# Shaping a minibinder against a molybdopterin converting factor

A phenylalanine sits in the tail of this molybdopterin converting factor from Bacteroidota, between a pair of prolines and the final serine and glycines. Its ring is one landmark of the site where an 88-residue helical minibinder docks. All structures and binding outcomes described here come from computation, and none from measurement.

Target sequence: MSNLIHIKAFGMIAEKMGKVSLELENPGSTAALKNELFAQFPVLKSMKFSLAVNKKLVMEDSELAPGVEVALLPPFSGG

Starting binder: GEGGLSEEELRALRVLKEYFEIFLEVIDEETALENARVLARMIRSRRGRAKFRRAVAVLFGVPDREISEEEFVRLFRRKYRAHVRARQ

A model of the two together, with the target as the first chain:
Amino acid sequence: MSNLIHIKAFGMIAEKMGKVSLELENPGSTAALKNELFAQFPVLKSMKFSLAVNKKLVMEDSELAPGVEVALLPPFSGG
Amino acid sequence: GEGGLSEEELRALRVLKEYFEIFLEVIDEETALENARVLARMIRSRRGRAKFRRAVAVLFGVPDREISEEEFVRLFRRKYRAHVRARQ
Repeated sequence: MSNLIHIKAFGMIAEKMGKVSLELENPGSTAALKNELFAQFPVLKSMKFSLAVNKKLVMEDSELAPGVEVALLPPFSGG
Repeated sequence: GEGGLSEEELRALRVLKEYFEIFLEVIDEETALENARVLARMIRSRRGRAKFRRAVAVLFGVPDREISEEEFVRLFRRKYRAHVRARQ
């Protein structure tokens, strides 16, 4: 039984991470996911990227089901 | 559009296209429209709106002007439905 989630990074996010995709053990929530991403890619701490879970934009902390795809989308603020 | 975009406007257009890459592939139209509404609200910040106005006009192929959240969603819906038809 897989407890992985699939991360896809877009635009400047992918550039700063140095990769366009990765798989992670499901951290359980979008807040926990951000913390894991900040630990692995500290440069993301200064970016206000958006998350889309299974192609739906999420604006608040939410639970992550196993196997979801999470898109990291470029920020609108700051250049 | 003619007249060329500044480098800032080109970056804004690229960001919009990256969001649309995901939004246009959403199967459920209501979910796709809600995504577009959220995006329209994100653009309406004073700083974001100034950078994005012309990019939005180019993205939708309409004259350069401020557009309301509701008009943004209507224009997105038109684009979404054309995209869905093209999948067939």

That phenylalanine is the target's Phe76, and the binder surrounds it with Val15, Leu39, Met42, Ile43 and Phe52. The binder's first helix also lays Tyr19 and Ile22 against the target's strands, while its second helix follows the loop from Lys55 to Met59. Each variant is compared with the parent sequence, the best design up to that point. Swaps always refer to binder positions.

## The first helix and the target's strands

Swapping tyrosine 19 to glycine and isoleucine 22 to glutamate is predicted to destabilize the complex severely. Tyr19 hydrogen-bonds to the target's Ser50 and the backbone of Pro74, with its ring among Leu57, Leu73 and Phe76. Glycine keeps none of this. Glu22 only grazes the target's Phe10, where isoleucine rests against Phe10, Lys55 and Leu73, and the binder shifts its pose. Both losses plausibly contribute.

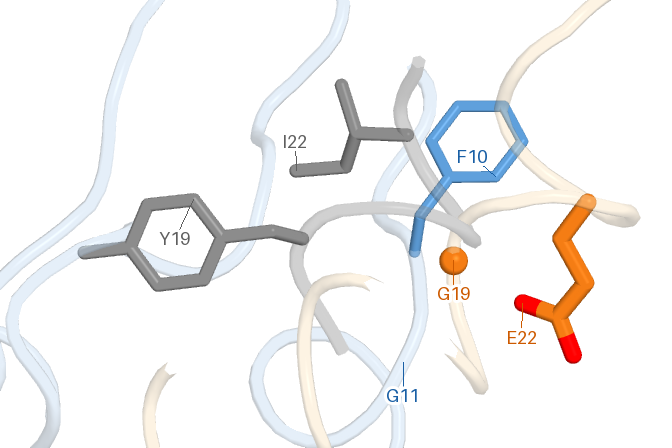
Tyrosine 19 to glycine and isoleucine 22 to glutamate near the target's Phe10 and Gly11, with old side chains in gray (overlaid on the new pose), new ones in orange and target residues in blue. In every panel, a dashed line is a polar contact in that particular model; the description keeps to bonds found in a majority of the models.

Leucine 16 to isoleucine with phenylalanine 52 to tyrosine ranks level with the parent, which stays in place. Neither residue at position 16 holds a steady contact here. In the third helix, Tyr52 meets the target's Phe76 as phenylalanine does, so the added hydroxyl seems to offer little.

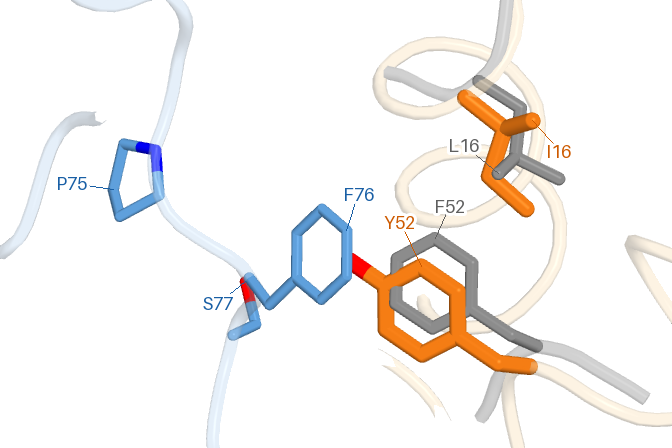
Phenylalanine 52 to tyrosine and leucine 16 to isoleucine, with the target's Pro75, Phe76 and Ser77.

Valine 15 to tyrosine with isoleucine 22 to glutamate is strongly disfavored by the calculation. Tyr15 keeps the target's Pro74 but trades Phe76 for Pro75. Glu22 now forms salt bridges with the target's Lys8 and Lys55, yet lies near the like charge of Glu69 and loses Leu73. Salt bridges may not repay the cost of putting a charge on a largely nonpolar patch, although the bulky tyrosine could share the blame.

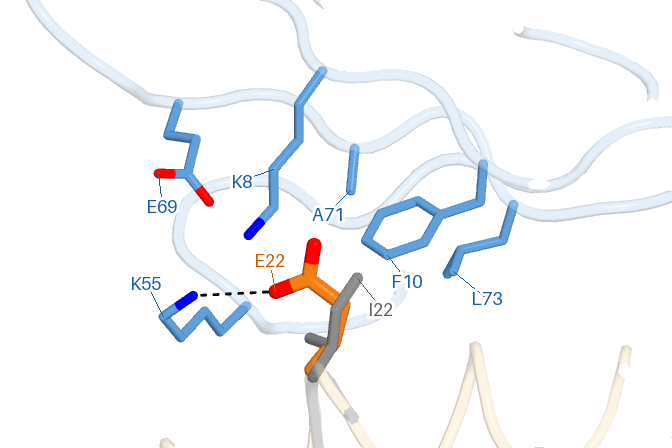
Isoleucine 22 to glutamate among the target's Lys8, Phe10, Lys55 and Glu69.

Glutamate 18 to glycine with phenylalanine 23 to leucine also ranks far worse. Leu23 preserves the contact with the target's Leu57. Glu18 only brushes Phe10, Gly11, Leu73 and Pro74, so glycine gives up little directly, though the binder's Thr31 also leaves the target's Lys56. Glycine's flexibility may weaken the first helix, a cost that contacts would not reveal.

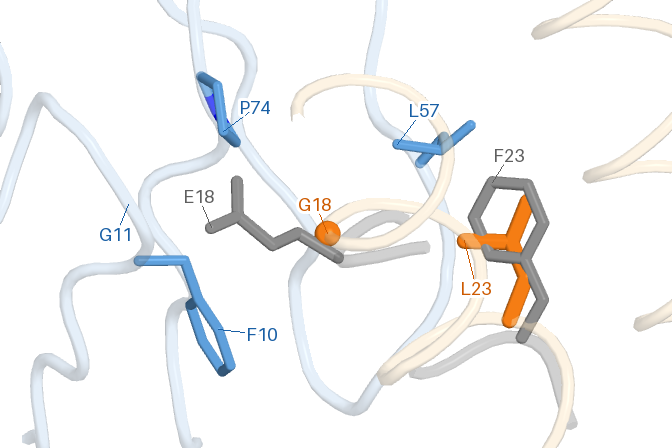
Glutamate 18 to glycine and phenylalanine 23 to leucine, with the target's Phe10, Gly11, Leu57 and Pro74.

Glutamate 18 to aspartate with valine 38 to isoleucine is computed to be favorable, and this variant becomes the parent sequence. The shorter Asp18 settles against the target's Phe10 and Pro74. On the second helix, Ile38 retains Leu57 and Met59 while offering more nonpolar surface, and the binder's Ile22 now reaches Ala71. A closer fit is a reasonable explanation, but the gain belongs to the pair.

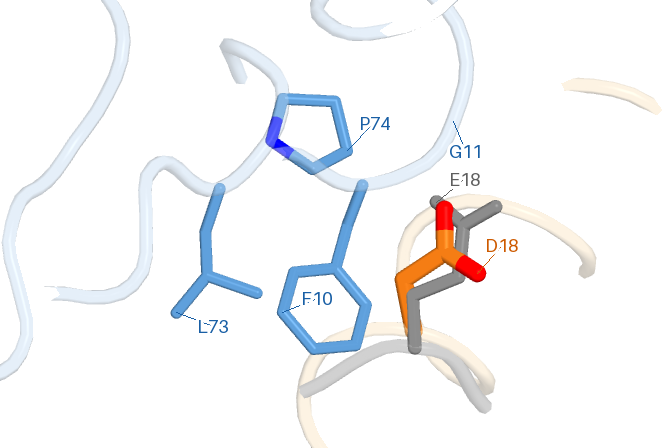
Glutamate 18 to aspartate beside the target's Phe10, Gly11, Leu73 and Pro74.

## Around the target's tail and Leu57

Phenylalanine 23 to methionine with methionine 42 to proline is predicted to be very damaging. Position 23 lets go of the target's Leu57, and position 42 of Phe76. The binder's Tyr19 also loses its packing against Ser50 and Pro74. Proline lacks the backbone hydrogen that a helix uses for bonding, so it may distort the end of the second helix.

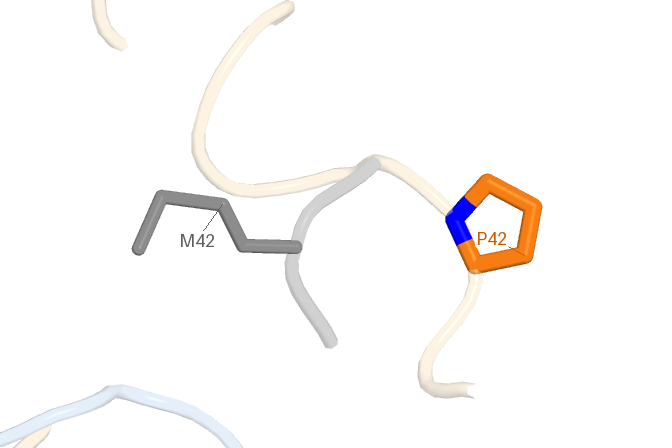
Methionine 42 to proline, with the old binder overlaid on the new pose and no target residue near enough to draw.

Isoleucine 27 to glutamate with glycine 48 to alanine ranks better, and both swaps join the parent sequence. Loop position 27 has no steady target contact before or after, and Ala48 merely grazes the target's Ser77. Elsewhere, the binder's Lys51 gains a hydrogen bond to the backbone of Gly78 and Ile22 regains Leu73, while Met42 leaves Phe76. The benefit may be indirect: alanine could steady the third helix, and glutamate suits a loop facing water.

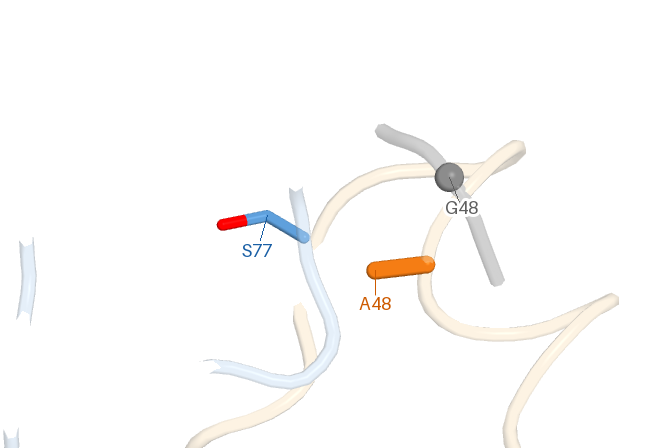
Glycine 48 to alanine next to the target's Ser77.

Isoleucine 22 to valine with phenylalanine 23 to leucine is predicted to be tolerated, leaving the parent as it is. Val22 still meets the target's Phe10, Lys55, Ala71 and Leu73, and Leu23 still meets Leu57. Smaller nonpolar side chains appear sufficient here, which points to glycine as the likelier problem in the earlier variant containing Leu23.

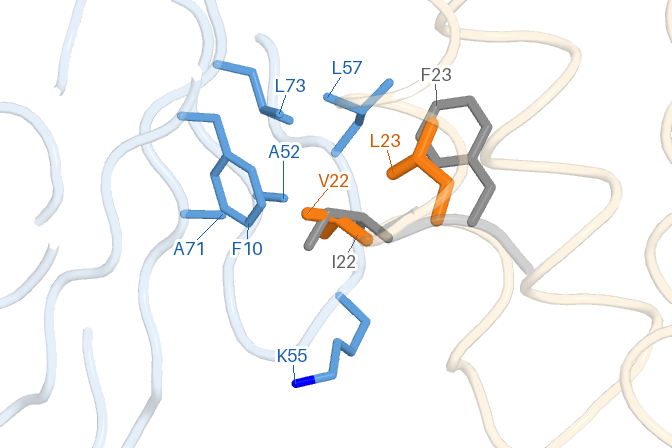
Isoleucine 22 to valine and phenylalanine 23 to leucine, with the target's Phe10, Lys55, Leu57, Ala71 and Leu73.

Pairing phenylalanine 23 to leucine with methionine 42 to leucine makes no clear difference to the ranking, so neither is kept. Leu23 again covers the target's Leu57. Leu42 touches Phe76, whereas the parent's Met42 lies against Met59. Meanwhile the binder's Leu16, which reaches Phe76 in this parent, slips away, and Lys51 loses its hydrogen bond. The gains and losses may simply balance.

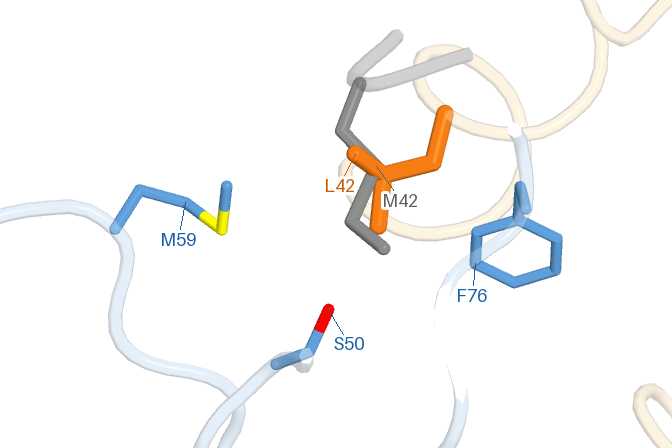
Methionine 42 to leucine with the target's Ser50, Met59 and Phe76.

## The rim near Lys55 and Phe76

Valine 26 to alanine with arginine 46 to serine is computed to be neutral, and the parent stands. Shortening the loop residue reduces its contact with the target's Lys55 to a light touch. Ser46, in the third helix, just brushes Phe76, where arginine has no steady partner. Neither original side chain appears essential.

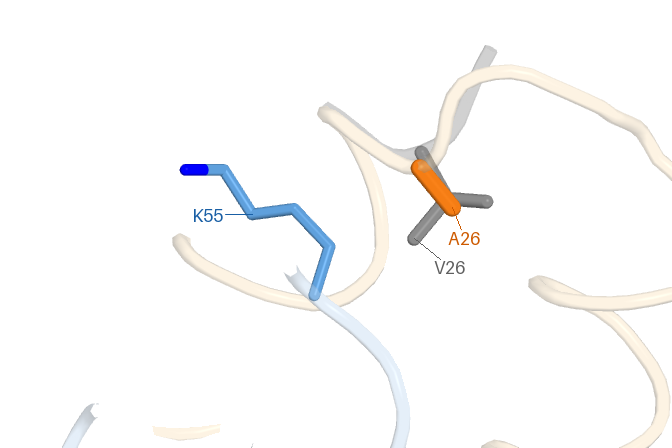
Valine 26 to alanine beside the target's Lys55.

The calculation is similarly indifferent to phenylalanine 20 to methionine with arginine 46 to serine, which is not carried forward. Position 20, on the first helix, has no lasting target contact in either form, and Ser46 again only skims Phe76. The binder's Tyr19 trades packing on Leu57 for Pro74 at no apparent net cost.

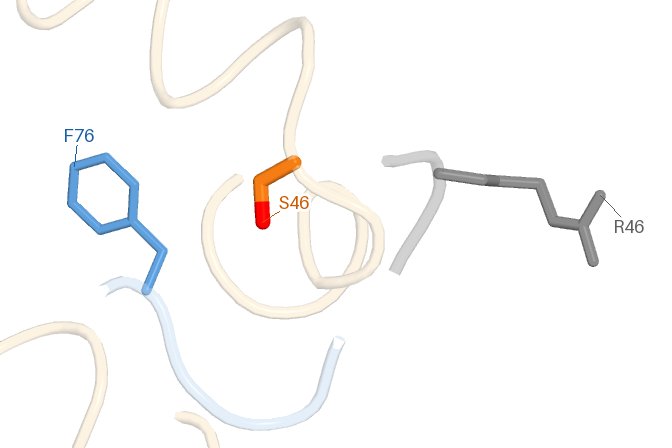
Arginine 46 to serine near the target's Phe76, with the old binder overlaid on the new pose.

## The patch between Phe10 and Lys55, and its neighbors

Leucine 16 to phenylalanine with isoleucine 22 to threonine is computed to be unfavorable. Phe16 keeps leucine's contact with the target's Phe76, but Thr22 holds only Lys55, giving up Phe10, Ala71 and Leu73. Threonine is close to valine in shape, so its polar hydroxyl is a likely liability on this patch, although the swap at position 16 may contribute.

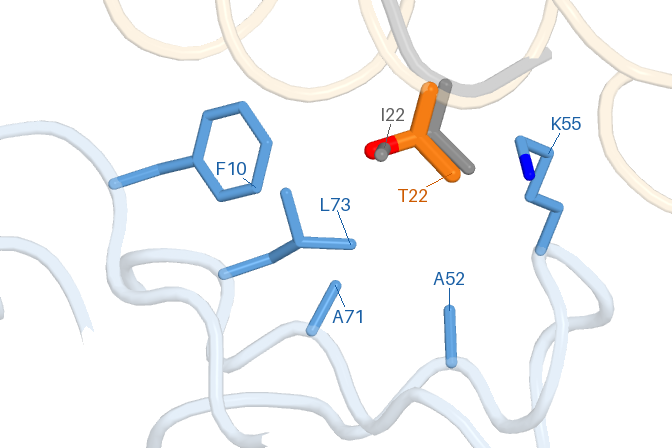
Isoleucine 22 to threonine with the target's Phe10, Lys55, Ala71 and Leu73.

Phenylalanine 23 to leucine with valine 26 to alanine ranks alongside the parent without replacing it. Leu23 stays on the target's Leu57, while Ala26 all but loses Lys55. As before, these neighboring positions seem to accept smaller side chains.

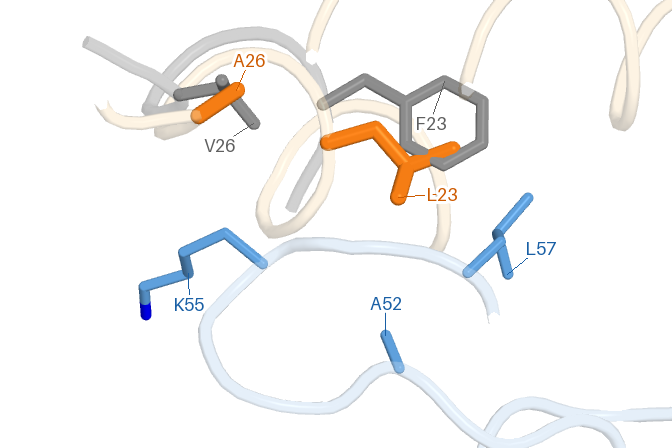
Phenylalanine 23 to leucine and valine 26 to alanine, with the target's Ala52, Lys55 and Leu57.

Valine 15 to isoleucine with lysine 51 to glutamine is predicted to leave stability about unchanged, and the parent remains. Ile15 adds the target's Pro75 to valine's contacts with Pro74 and Phe76. Gln51 exchanges the hydrogen bond to Gly78 for contact with Phe76, suggesting that this bond is replaceable.

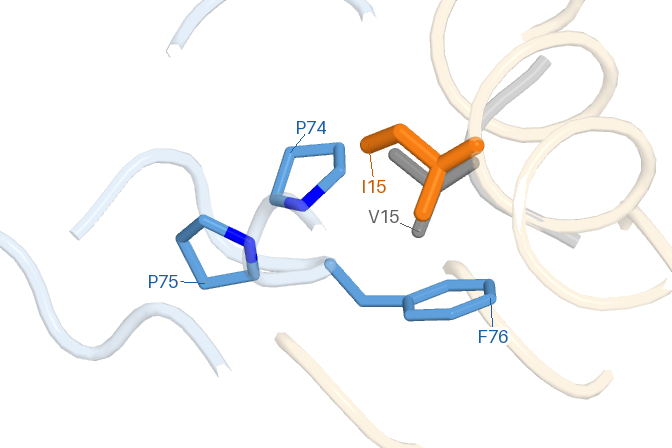
Valine 15 to isoleucine against the target's Pro74, Pro75 and Phe76.

Returning aspartate 18 to glutamate while swapping isoleucine 22 to valine is also computed to be tolerated, with no change of parent. Glu18 loosens the contact with the target's Phe10, and Val22 keeps Phe10, Lys55 and Leu73 but misses Ala71. This hints that Ile38 matters more than Asp18 in their shared gain, though no variant tests either alone.

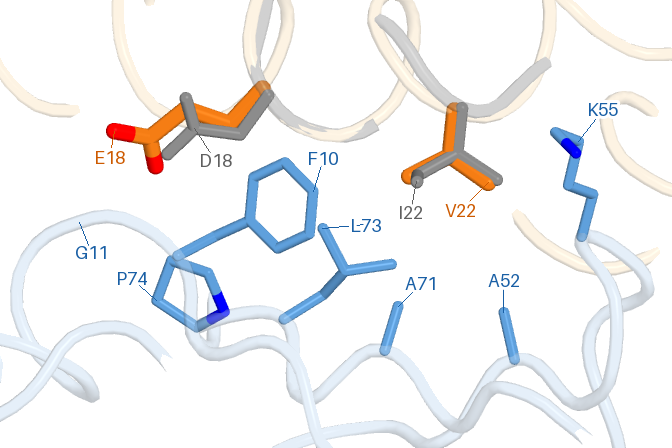
Isoleucine 22 to valine and aspartate 18 to glutamate, with the target's Phe10, Lys55, Leu73 and Pro74.

Isoleucine 22 to tyrosine with threonine 31 to valine is heavily disfavored by the calculation. Tyr22 keeps isoleucine's partners, adds the target's Ala52, and hydrogen-bonds to Glu69 and the backbone of Lys55. On the second helix, Val31 meets Lys56 just as threonine does. These richer contacts do not explain the result. The large ring may crowd its neighbors, since the binder's Asp18 leaves Phe10 and Tyr19 leaves Leu57, or threonine's hydroxyl may be missed.

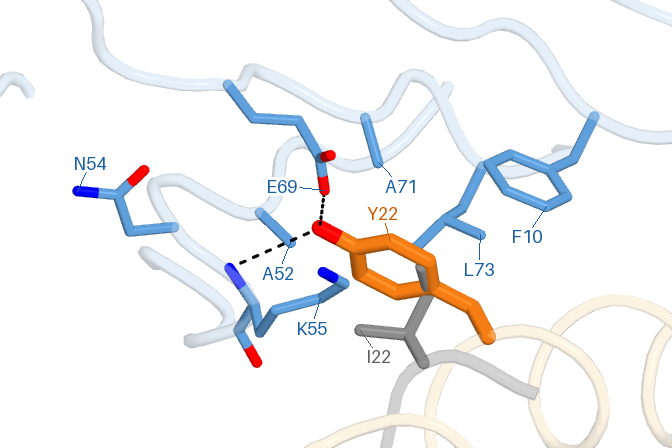
Isoleucine 22 to tyrosine among the target's Phe10, Ala52, Lys55, Glu69 and Leu73.

## What the predictions favor at this site

The best design carries glutamate 18 to aspartate, isoleucine 27 to glutamate, valine 38 to isoleucine and glycine 48 to alanine. It ranks better than the starting binder, and its interface is predicted with confidence.

Final binder: GEGGLSEEELRALRVLKDYFEIFLEVEDEETALENARILARMIRSRRARAKFRRAVAVLFGVPDREISEEEFVRLFRRKYRAHVRARQ

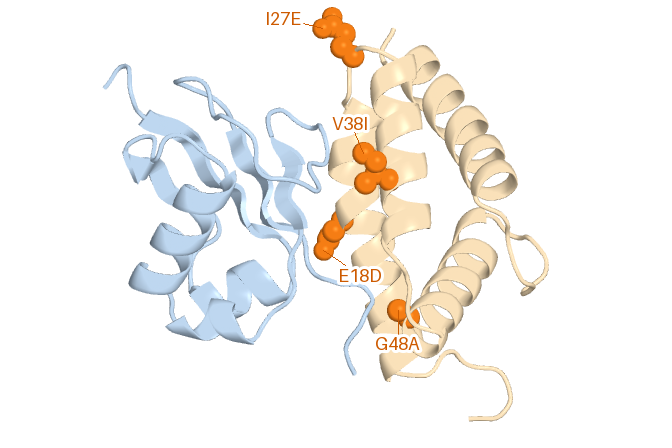
The whole final complex, with the target in pale blue, the binder in pale orange and side chains that differ from the start as orange spheres.

The predictions favor a nonpolar interface anchored by a few hydrogen bonds. On the binder, keep Tyr19, which combines ring packing with bonds to the target's Ser50 and Pro74 backbone. Give position 22 a compact, branched hydrocarbon, isoleucine or valine, for the patch formed by Phe10, Ala71 and Leu73. Cover the target's Leu57 with phenylalanine or leucine at position 23 and isoleucine at 38, and surround Phe76 with nonpolar residues at 15, 16, 43 and 52. Asn35, never varied, bonds to the backbone of the target's Lys55 and Leu57.

Binder positions 20, 26, 46 and 51 appear more forgiving, and the favored design has an acid at 18, glutamate at 27 and alanine at 48. Because swaps come in pairs, individual blame remains an inference, but the calculations advise against glycine at 18 or 19, proline at 42, and charged, polar or bulky residues at 22, even when they add salt bridges or hydrogen bonds.